Biochemist: This site on the CDI immunity protein mixes greasy strand side chains with acidic groups, which are costly to strip of water. How does a nanobody cover the first while satisfying the second?

The target is: MYIEKKLNFRQFIFDASRGLGCVVSEGLEYVLDNDIDDPNEFDNVTFIIGGHESSTLRPQKFVELMQVVSDSYIREYPRDKEFINQSMNMLKKRYQHFNCGE

The starting nanobody is: QVQLVESGGGSVQAGGSLRLSCAASGSVSSILLSGWYRQAPGKQRELVAAIFSRGRTNYADFVKGRFTISRDNAKNTVYLQMNSLKPEDTAVYYCKALIRLPYDSSGLYLYWGQGTQVTVSS

Predicted structure:
Amino acid sequence: MYIEKKLNFRQFIFDASRGLGCVVSEGLEYVLDNDIDDPNEFDNVTFIIGGHESSTLRPQKFVELMQVVSDSYIREYPRDKEFINQSMNMLKKRYQHFNCGE
Amino acid sequence: QVQLVESGGGSVQAGGSLRLSCAASGSVSSILLSGWYRQAPGKQRELVAAIFSRGRTNYADFVKGRFTISRDNAKNTVYLQMNSLKPEDTAVYYCKALIRLPYDSSGLYLYWGQGTQVTVSS
């Protein structure tokens, strides 16, 4: 489990920092702003889990989730710390001013 | 009321090709993510291929270059070109789409098609 997450997470956090979501064969999917033809359509991060269920997070909550996962990843793989922290900083900056109001 | 309508399934001999189509009917503002899943008898439904609205794609490892997902935004349609088919590709293929409806700011909605049977004989 953690080994598979490590192999994918470097790419996932780097892509997220550039506004790119993911689709993985284990049934986790999410869409970020740079995946969308019209960026004005981006308001919340939408997840699809197991191919059946969707849920949404505000962009700030998505950043908080990715920080928690990043901290766990760095504990297991400290050699990646600088790369993960750089990606996390870019992700925080990307969404720091997105509208969280509804 | 949005419906996803699959077509293009059927029976084919190993090594053959099929092209699946999935058209979204009804009022659709945009399709942000769409793709194909499959389910063989007694197995869990699994991702085959997905495509984001800007065209970025993802494929399951078992596809190995044999299938190509594409979309036509003007027709609200996603396609799966299936080449070099093998008996283990036999399954019901389901279309899925994450759709934004017109005049609805509450979010995105997940839709599934009814499925189309693909049967590959040896």

Structural biologist: Every structure and outcome here is inferred from computational prediction, not measured. Each mutant is compared with the template, the best design so far, which stays until something beats it. Numbering is sequential along each chain, not an antibody scheme, and substitutions are always in the binder.

Biochemist: Which way does p.Ala50Leu with p.Leu110Asp shift affinity?

Structural biologist: Ala50 in CDR2 rests on target Val23, and Leu110 in CDR3 on target Ile48 and His52. Predicted affinity drops steeply, and no reliable pose emerges. Crowding at 50 or a charge against Ile48 could be responsible.

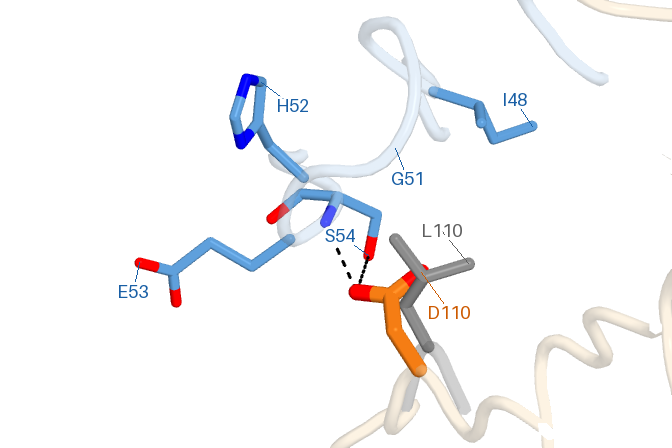
Close-up of p.Leu110Asp, with the old side chain gray, the new one orange, and target residues including Ile48 and His52 blue. These views use one predicted model apiece and draw its polar contacts as dashes; some don't hold up in repeat predictions, and the text doesn't count them.

Biochemist: Is p.Ser53Asn with p.Arg56Phe bad news for binding?

Structural biologist: In CDR2, Ser53 hydrogen-bonds to the backbone of target Asp35 and Asp37. Arg56 lies against target Leu20, bonds to the Gly21 backbone and pairs with Asp35. The prediction is very bad news, with the docking uncertain. Phenylalanine cannot replace arginine's polar contacts, which may matter.

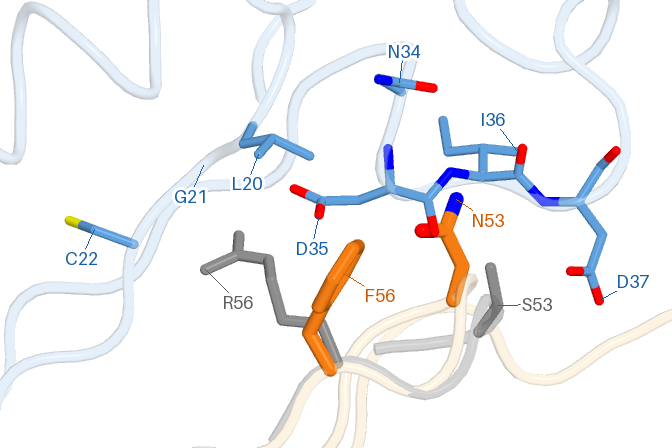
Substitutions p.Ser53Asn and p.Arg56Phe, overlaid on the template's pose near target Leu20, Asp35 and Asp37.

Biochemist: Does p.Arg56Pro with p.Asn58Tyr weaken or strengthen the grip?

Structural biologist: Near Arg56 and its salt bridge, Asn58 hydrogen-bonds to the backbone of target Val23. The modelled grip weakens greatly, leaving no trustworthy contacts. Proline removes the charge and may distort CDR2.

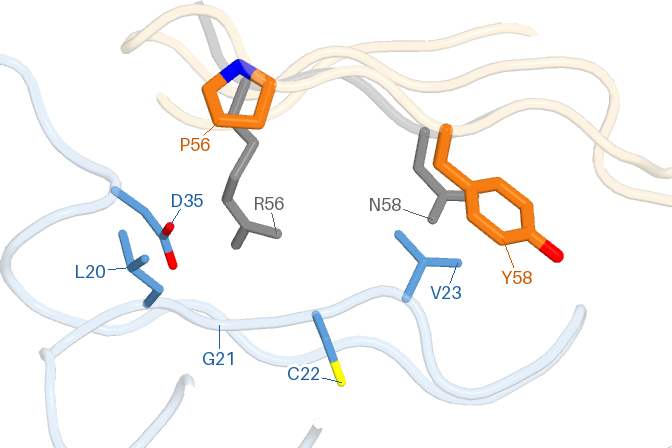
Substitutions p.Arg56Pro and p.Asn58Tyr beside target Gly21, Val23 and Asp35.

Biochemist: With p.Ala50Leu and p.Leu110Gly, is the complex more or less stable?

Structural biologist: The original residues again cover target Val23, Ile48 and His52. The complex is predicted to be far less stable, with no settled arrangement. Charge at 110 is therefore unnecessary for a loss; lost packing or the shared Leu50 may suffice.

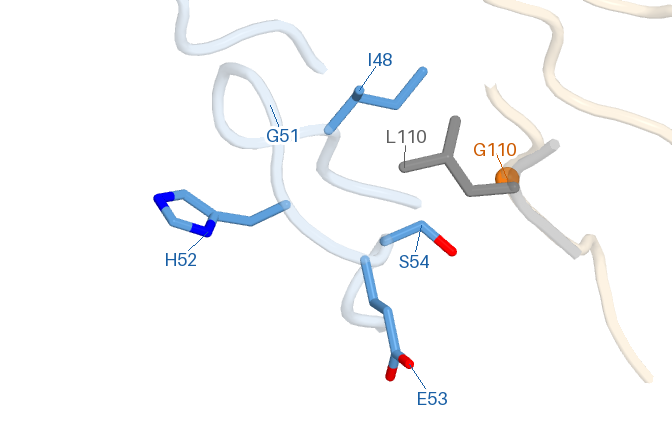
Substitution p.Leu110Gly near target Ile48 and His52.

Biochemist: Does a mutant with p.Leu32Val, p.Ala50Ile, p.Arg56Lys and p.Arg100Tyr hold on as well as before?

Structural biologist: Besides the CDR2 contacts just described, Leu32 in CDR1 touches target Ile36, while Arg100 in CDR3 bonds to the backbone of target Glu41 and pairs with Asp43. It is expected to hold less well. Its placement is unclear, and no single substitution can be blamed.

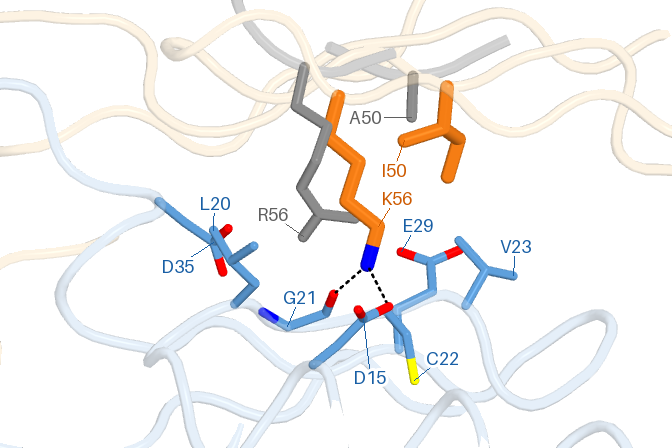
Substitutions p.Ala50Ile and p.Arg56Lys near target Leu20, Val23 and Asp35.

Biochemist: Is p.Arg56Phe with p.Arg100Tyr a gain or a loss?

Structural biologist: These arginines form salt bridges with target Asp35 and Asp43. The computed loss is large, without a convincing pose. Removing positive charges probably suits this acidic surface poorly.

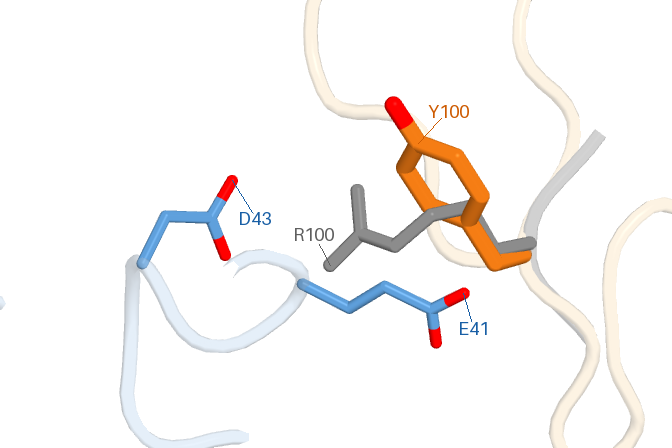
Substitution p.Arg100Tyr, overlaid on the template's pose beside target Glu41 and Asp43.

Biochemist: Where does affinity move with p.Leu32Asp and p.Leu33Asn?

Structural biologist: Leu32 meets target Ile36, and Leu33 meets target Val23, Glu29 and Val31. Predicted affinity moves sharply downward, and the binding mode is unresolved. Polar groups presumably make poor cover for this largely greasy patch.

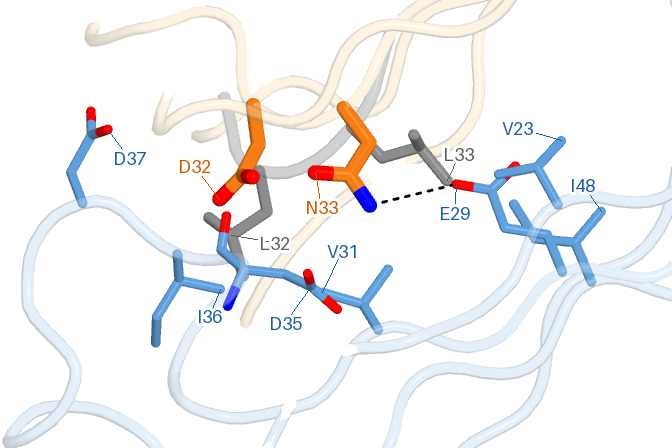
Substitutions p.Leu32Asp and p.Leu33Asn near target Val23, Val31 and Ile36.

Biochemist: Does p.Arg54Lys with p.Ser106Gly spell trouble?

Structural biologist: Arg54 in CDR2 hydrogen-bonds to target Asn34 and Asp35 and lies along Asp35 through Asp37; Ser106 in CDR3 has no lasting contact. No, predicted binding improves, and this becomes the template. Lys54 keeps those contacts except the bond to Asn34's backbone, and Gly106 adds none, so the contacts don't explain the gain.

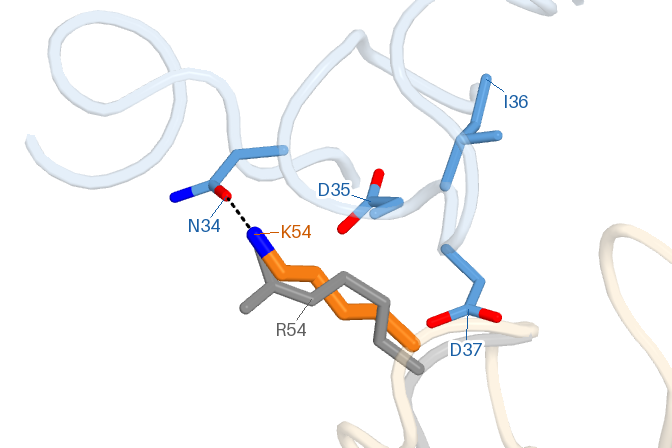
Substitution p.Arg54Lys alongside target Asn34 through Asp37.

Biochemist: Do p.Leu32Ala and p.Leu108Phe loosen or tighten the grip?

Structural biologist: Leu32 now only grazes target Ile36 and Glu41, and Leu108 in CDR3 sits on target Thr46. The modelled grip tightens, and both carry forward. Ala32 meets target Val31, Phe108 reaches target Ile36 and Glu41, and binder Ser29 gains a bond to Glu41, though framework contacts with target Glu26 disappear. The smaller residue may make room for the larger.

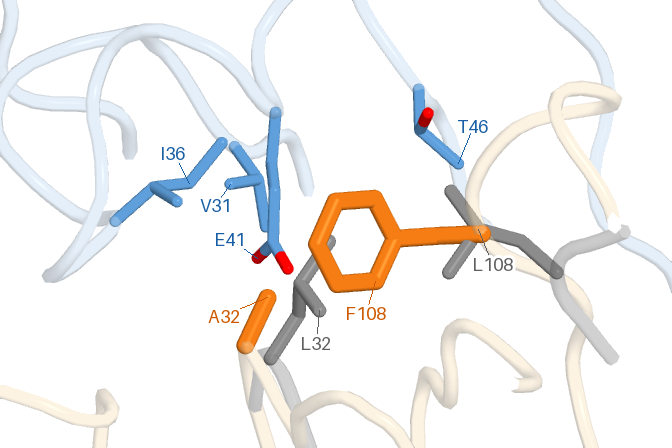
Substitutions p.Leu32Ala and p.Leu108Phe among target Val31, Ile36, Glu41 and Thr46.

Biochemist: What happens to the complex's stability with p.Val28Ile, p.Lys96Tyr, p.Gly107Tyr and p.Phe108Leu?

Structural biologist: Val28 in CDR1 has no regular partner. In CDR3, Lys96 pairs with target Glu29, Gly107 brushes target Asp43, and Phe108 covers target Ile36 and Glu41. Computed stability rises, making this the template. Tyr96 hydrogen-bonds to target Glu29 and packs against it and Ile48, while Leu108 spans target Val31, Ile36 and Thr46. Ile28 and Tyr107 make little or no contact, and binder Ser29 and Ser30 switch from target Glu41 to Asp37. Tyr96 plausibly helps by serving both polar and greasy neighbours, but its effect isn't isolated.

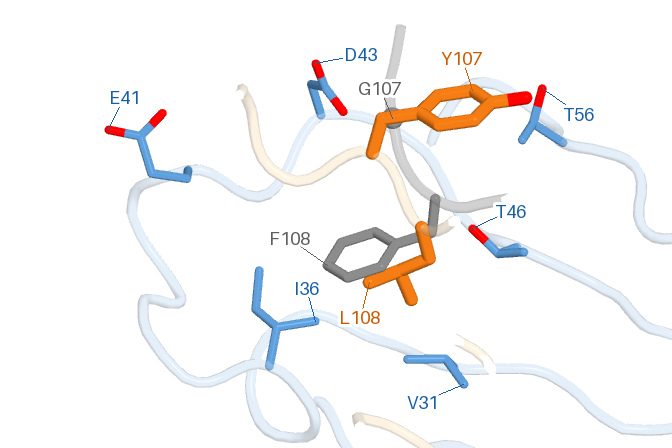
Substitutions p.Phe108Leu and p.Gly107Tyr near target Val31, Ile36, Asp43 and Thr46.

Biochemist: With p.Lys54Arg and p.Leu108Asn, does the binder hold equally well?

Structural biologist: Lys54 bonds to the backbone of target Asn34, and Leu108 covers target Val31, Ile36 and Thr46. No, the predicted hold is weaker. Arg54 still bonds to the target backbone, but Asn108 engages only Thr46. Its new hydrogen bond there probably cannot repay the lost hydrophobic packing, though Arg54 may contribute.

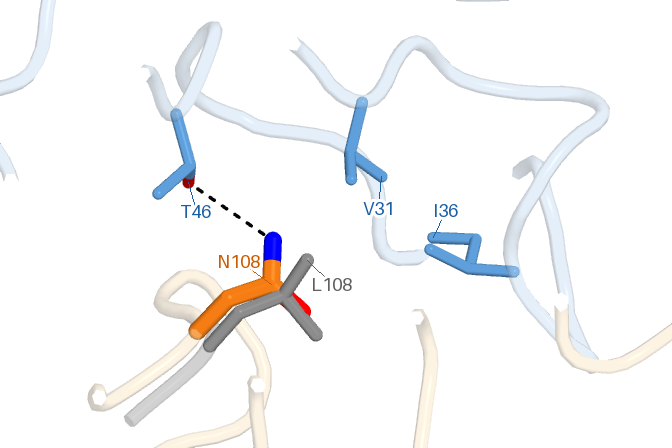
Substitution p.Leu108Asn beside target Val31, Ile36 and Thr46.

Biochemist: Gain or loss for p.Ser30Thr, p.Leu33Ile, p.Phe52Trp and p.Leu110Pro?

Structural biologist: Ser30 bonds to target Asp37, Leu33 touches target Val31, and Leu110 now lies on target Glu53 and Ser54. Phe52 in CDR2 nestles among target Gly21, Cys22, Val23, Val31 and Asp35. A heavy loss is predicted, with no dependable pose. Tryptophan may not fit, or proline may bend CDR3.

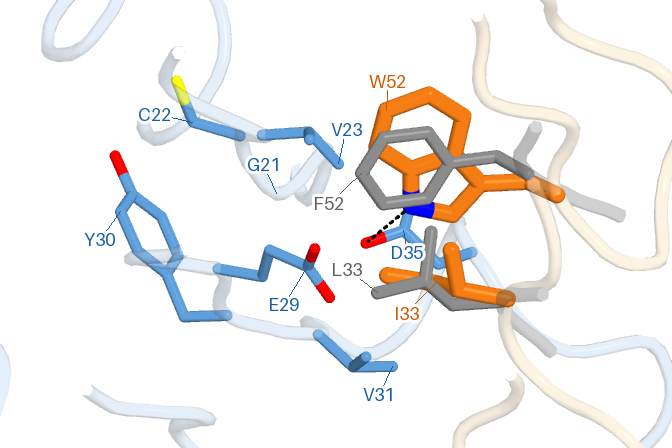
Substitutions p.Phe52Trp and p.Leu33Ile near target Val23, Val31 and Asp35.

Biochemist: In which direction do p.Ala50Gly, p.Phe52Ser, p.Arg100Glu and p.Gly106Lys push affinity?

Structural biologist: Ala50 and Phe52 share target Val23, Arg100 now pairs with target Asp37, and Gly106 bonds backbone to backbone with target Glu41. Expected affinity falls a long way, and the binder finds no clear seat. Stripped packing and an acid facing acids are both plausible causes.

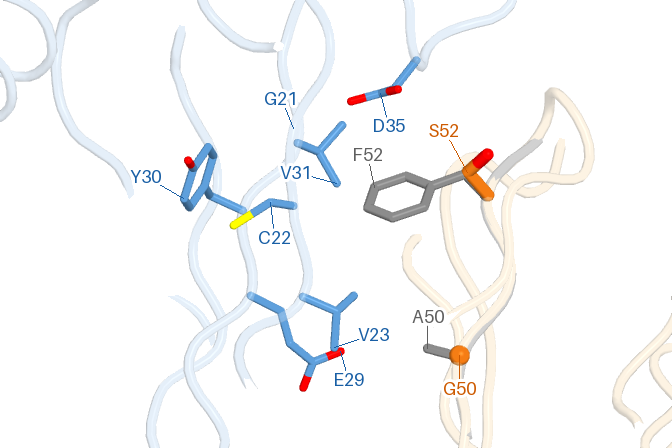
Substitutions p.Phe52Ser and p.Ala50Gly, overlaid on the template's pose near target Val23 and Val31.

Biochemist: Are p.Tyr96Lys and p.Tyr107Asn bad news?

Structural biologist: Tyr96 engages target Glu29 and Ile48, whereas Tyr107 merely skims target Asp43 and Thr56. Yes, modelled binding suffers. Lys96 regains the salt bridge but loses the ring's packing, and Asn107 hardly reaches target Asn44. That suggests packing outweighs charge at 96, although 107 changes too.

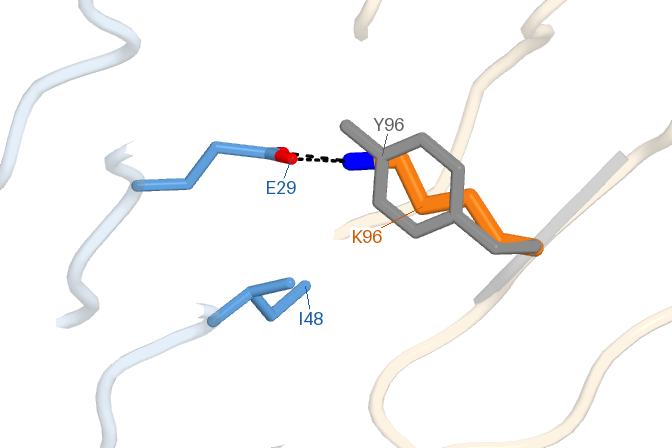
Substitution p.Tyr96Lys beside target Glu29 and Ile48.

Biochemist: Is the grip weaker or stronger with p.Leu33Trp, p.Phe52Gly, p.Ser53Gly and p.Ser105Thr?

Structural biologist: Leu33 and Phe52 share target Val31, Ser53 bonds to the backbone of target Asp35, and Ser105 in CDR3 grazes target Glu41 and Asp43. The predicted grip is much weaker and the geometry uncertain. Added bulk at 33 apparently cannot replace the ring at 52.

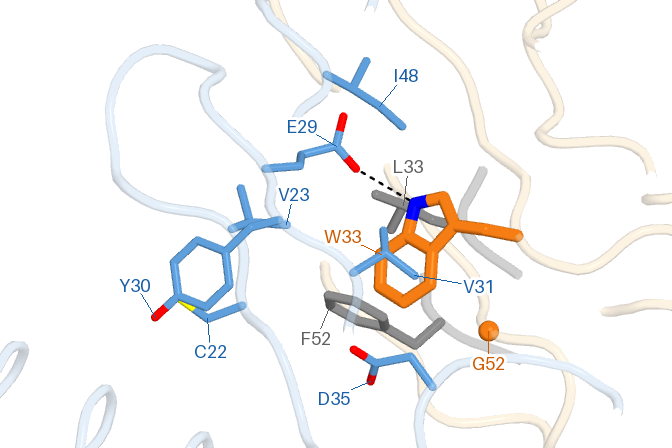
Substitutions p.Leu33Trp and p.Phe52Gly near target Val23, Glu29 and Val31.

Biochemist: Would p.Ser30Leu, p.Asn58Lys, p.Tyr96Pro and p.Ser105Asn make the complex more or less stable?

Structural biologist: Ser30 bonds to target Asp37, Asn58 touches target Val23, Tyr96 engages target Glu29 and Ile48, and Ser105 is peripheral. Computed stability plunges, with no credible docking. Losing the hydroxyls at 30 and 96 may hurt, as may proline at the base of CDR3.

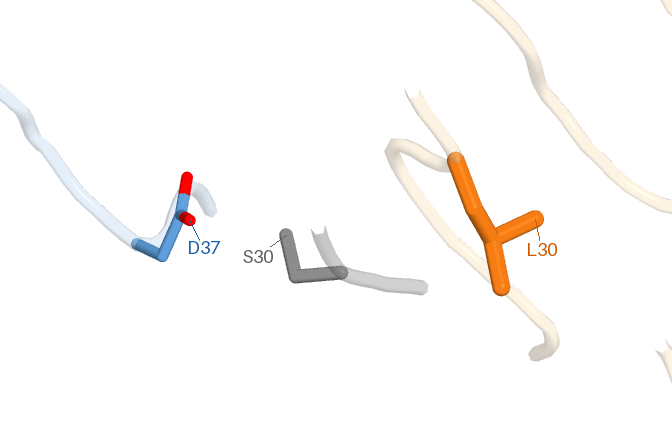
Substitution p.Ser30Leu, overlaid on the template's pose beside target Asp37.

Biochemist: Does the binder keep its hold with p.Phe52Ile and p.Leu98Val?

Structural biologist: Phe52 covers the patch around target Val23 and Val31, and Leu98 in CDR3 contacts target Val31, Thr46 and Ile48. No, it is predicted to hold far less well and cannot be placed reliably. Both replacements are greasy, so reach and shape probably matter too.

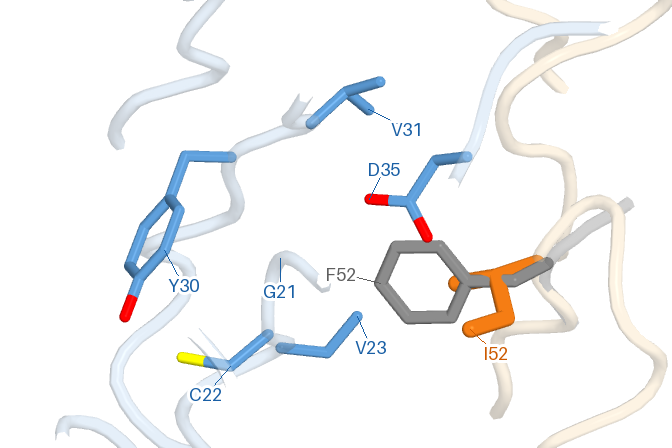
Substitution p.Phe52Ile, overlaid on the template's pose near target Val23, Val31 and Asp35.

Biochemist: Does binding gain or lose from p.Ala32Tyr with p.Ser53Gly?

Structural biologist: Ala32 now scarcely meets target Asp35 and Ile36, and Ser53 bonds to Asp35's backbone. The prediction is a loss. Tyr32 packs against target Val31 and Ile36 and bonds to Glu41, and Gly53 bonds to Asp35 through its backbone. However, binder Ser29 and Ser30 release target Asp37, so the ring may displace CDR1.

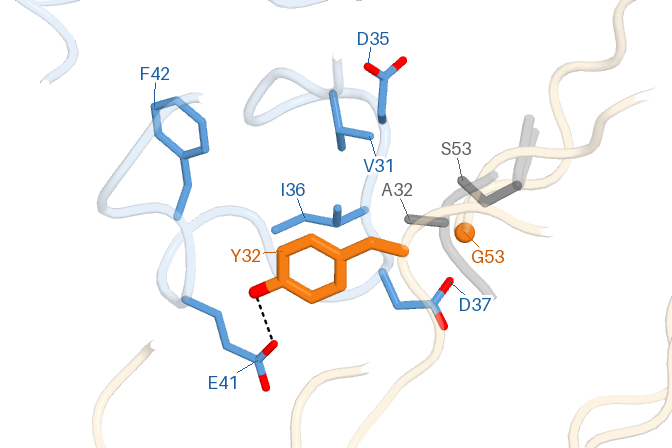
Substitutions p.Ala32Tyr and p.Ser53Gly near target Val31, Asp35, Ile36 and Glu41.

Biochemist: Which design comes out best?

Structural biologist: The template carrying p.Val28Ile, p.Leu32Ala, p.Arg54Lys, p.Lys96Tyr, p.Ser106Gly and p.Gly107Tyr, whose confidently modelled interface ranks far above the starting one.

Its sequence is: QVQLVESGGGSVQAGGSLRLSCAASGSISSIALSGWYRQAPGKQRELVAAIFSKGRTNYADFVKGRFTISRDNAKNTVYLQMNSLKPEDTAVYYCYALIRLPYDSGYLYLYWGQGTQVTVSS

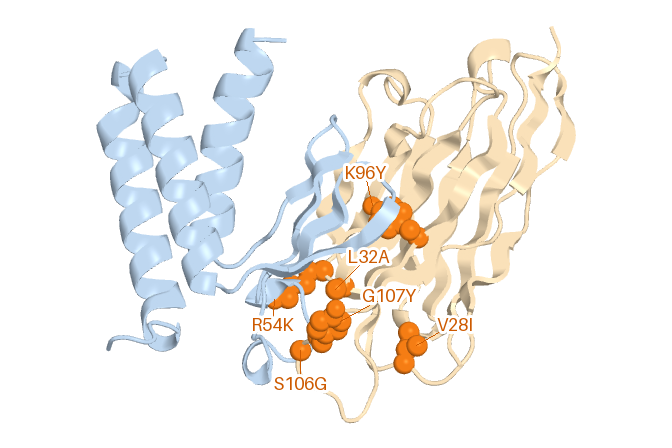
The whole final complex, with the target pale blue, the binder pale orange, and side chains that differ from the start as orange spheres.

Biochemist: So what does this target want from a binder?

Structural biologist: The predictions favor a closely fitted hydrophobic centre, with binder Leu33, Ala50, Phe52, Leu98 and Leu108 covering target Val23, Val31, Ile36 and Ile48. Phenylalanine also serves at 108, and 32 seems best kept small. Around that centre, they favor partners for the acids: Tyr96 for target Glu29, Arg56 for target Asp35, and Ser29, Ser30 and Arg100 for target Asp37, with binder Ser53 and Lys54 bonding to the target backbone.

Because the substitutions come in groups, individual preferences remain inferences. Still, the predictions argue against resizing binder positions 50 or 52, making the central leucines polar, removing the arginines at 56 and 100, or putting proline at contact positions.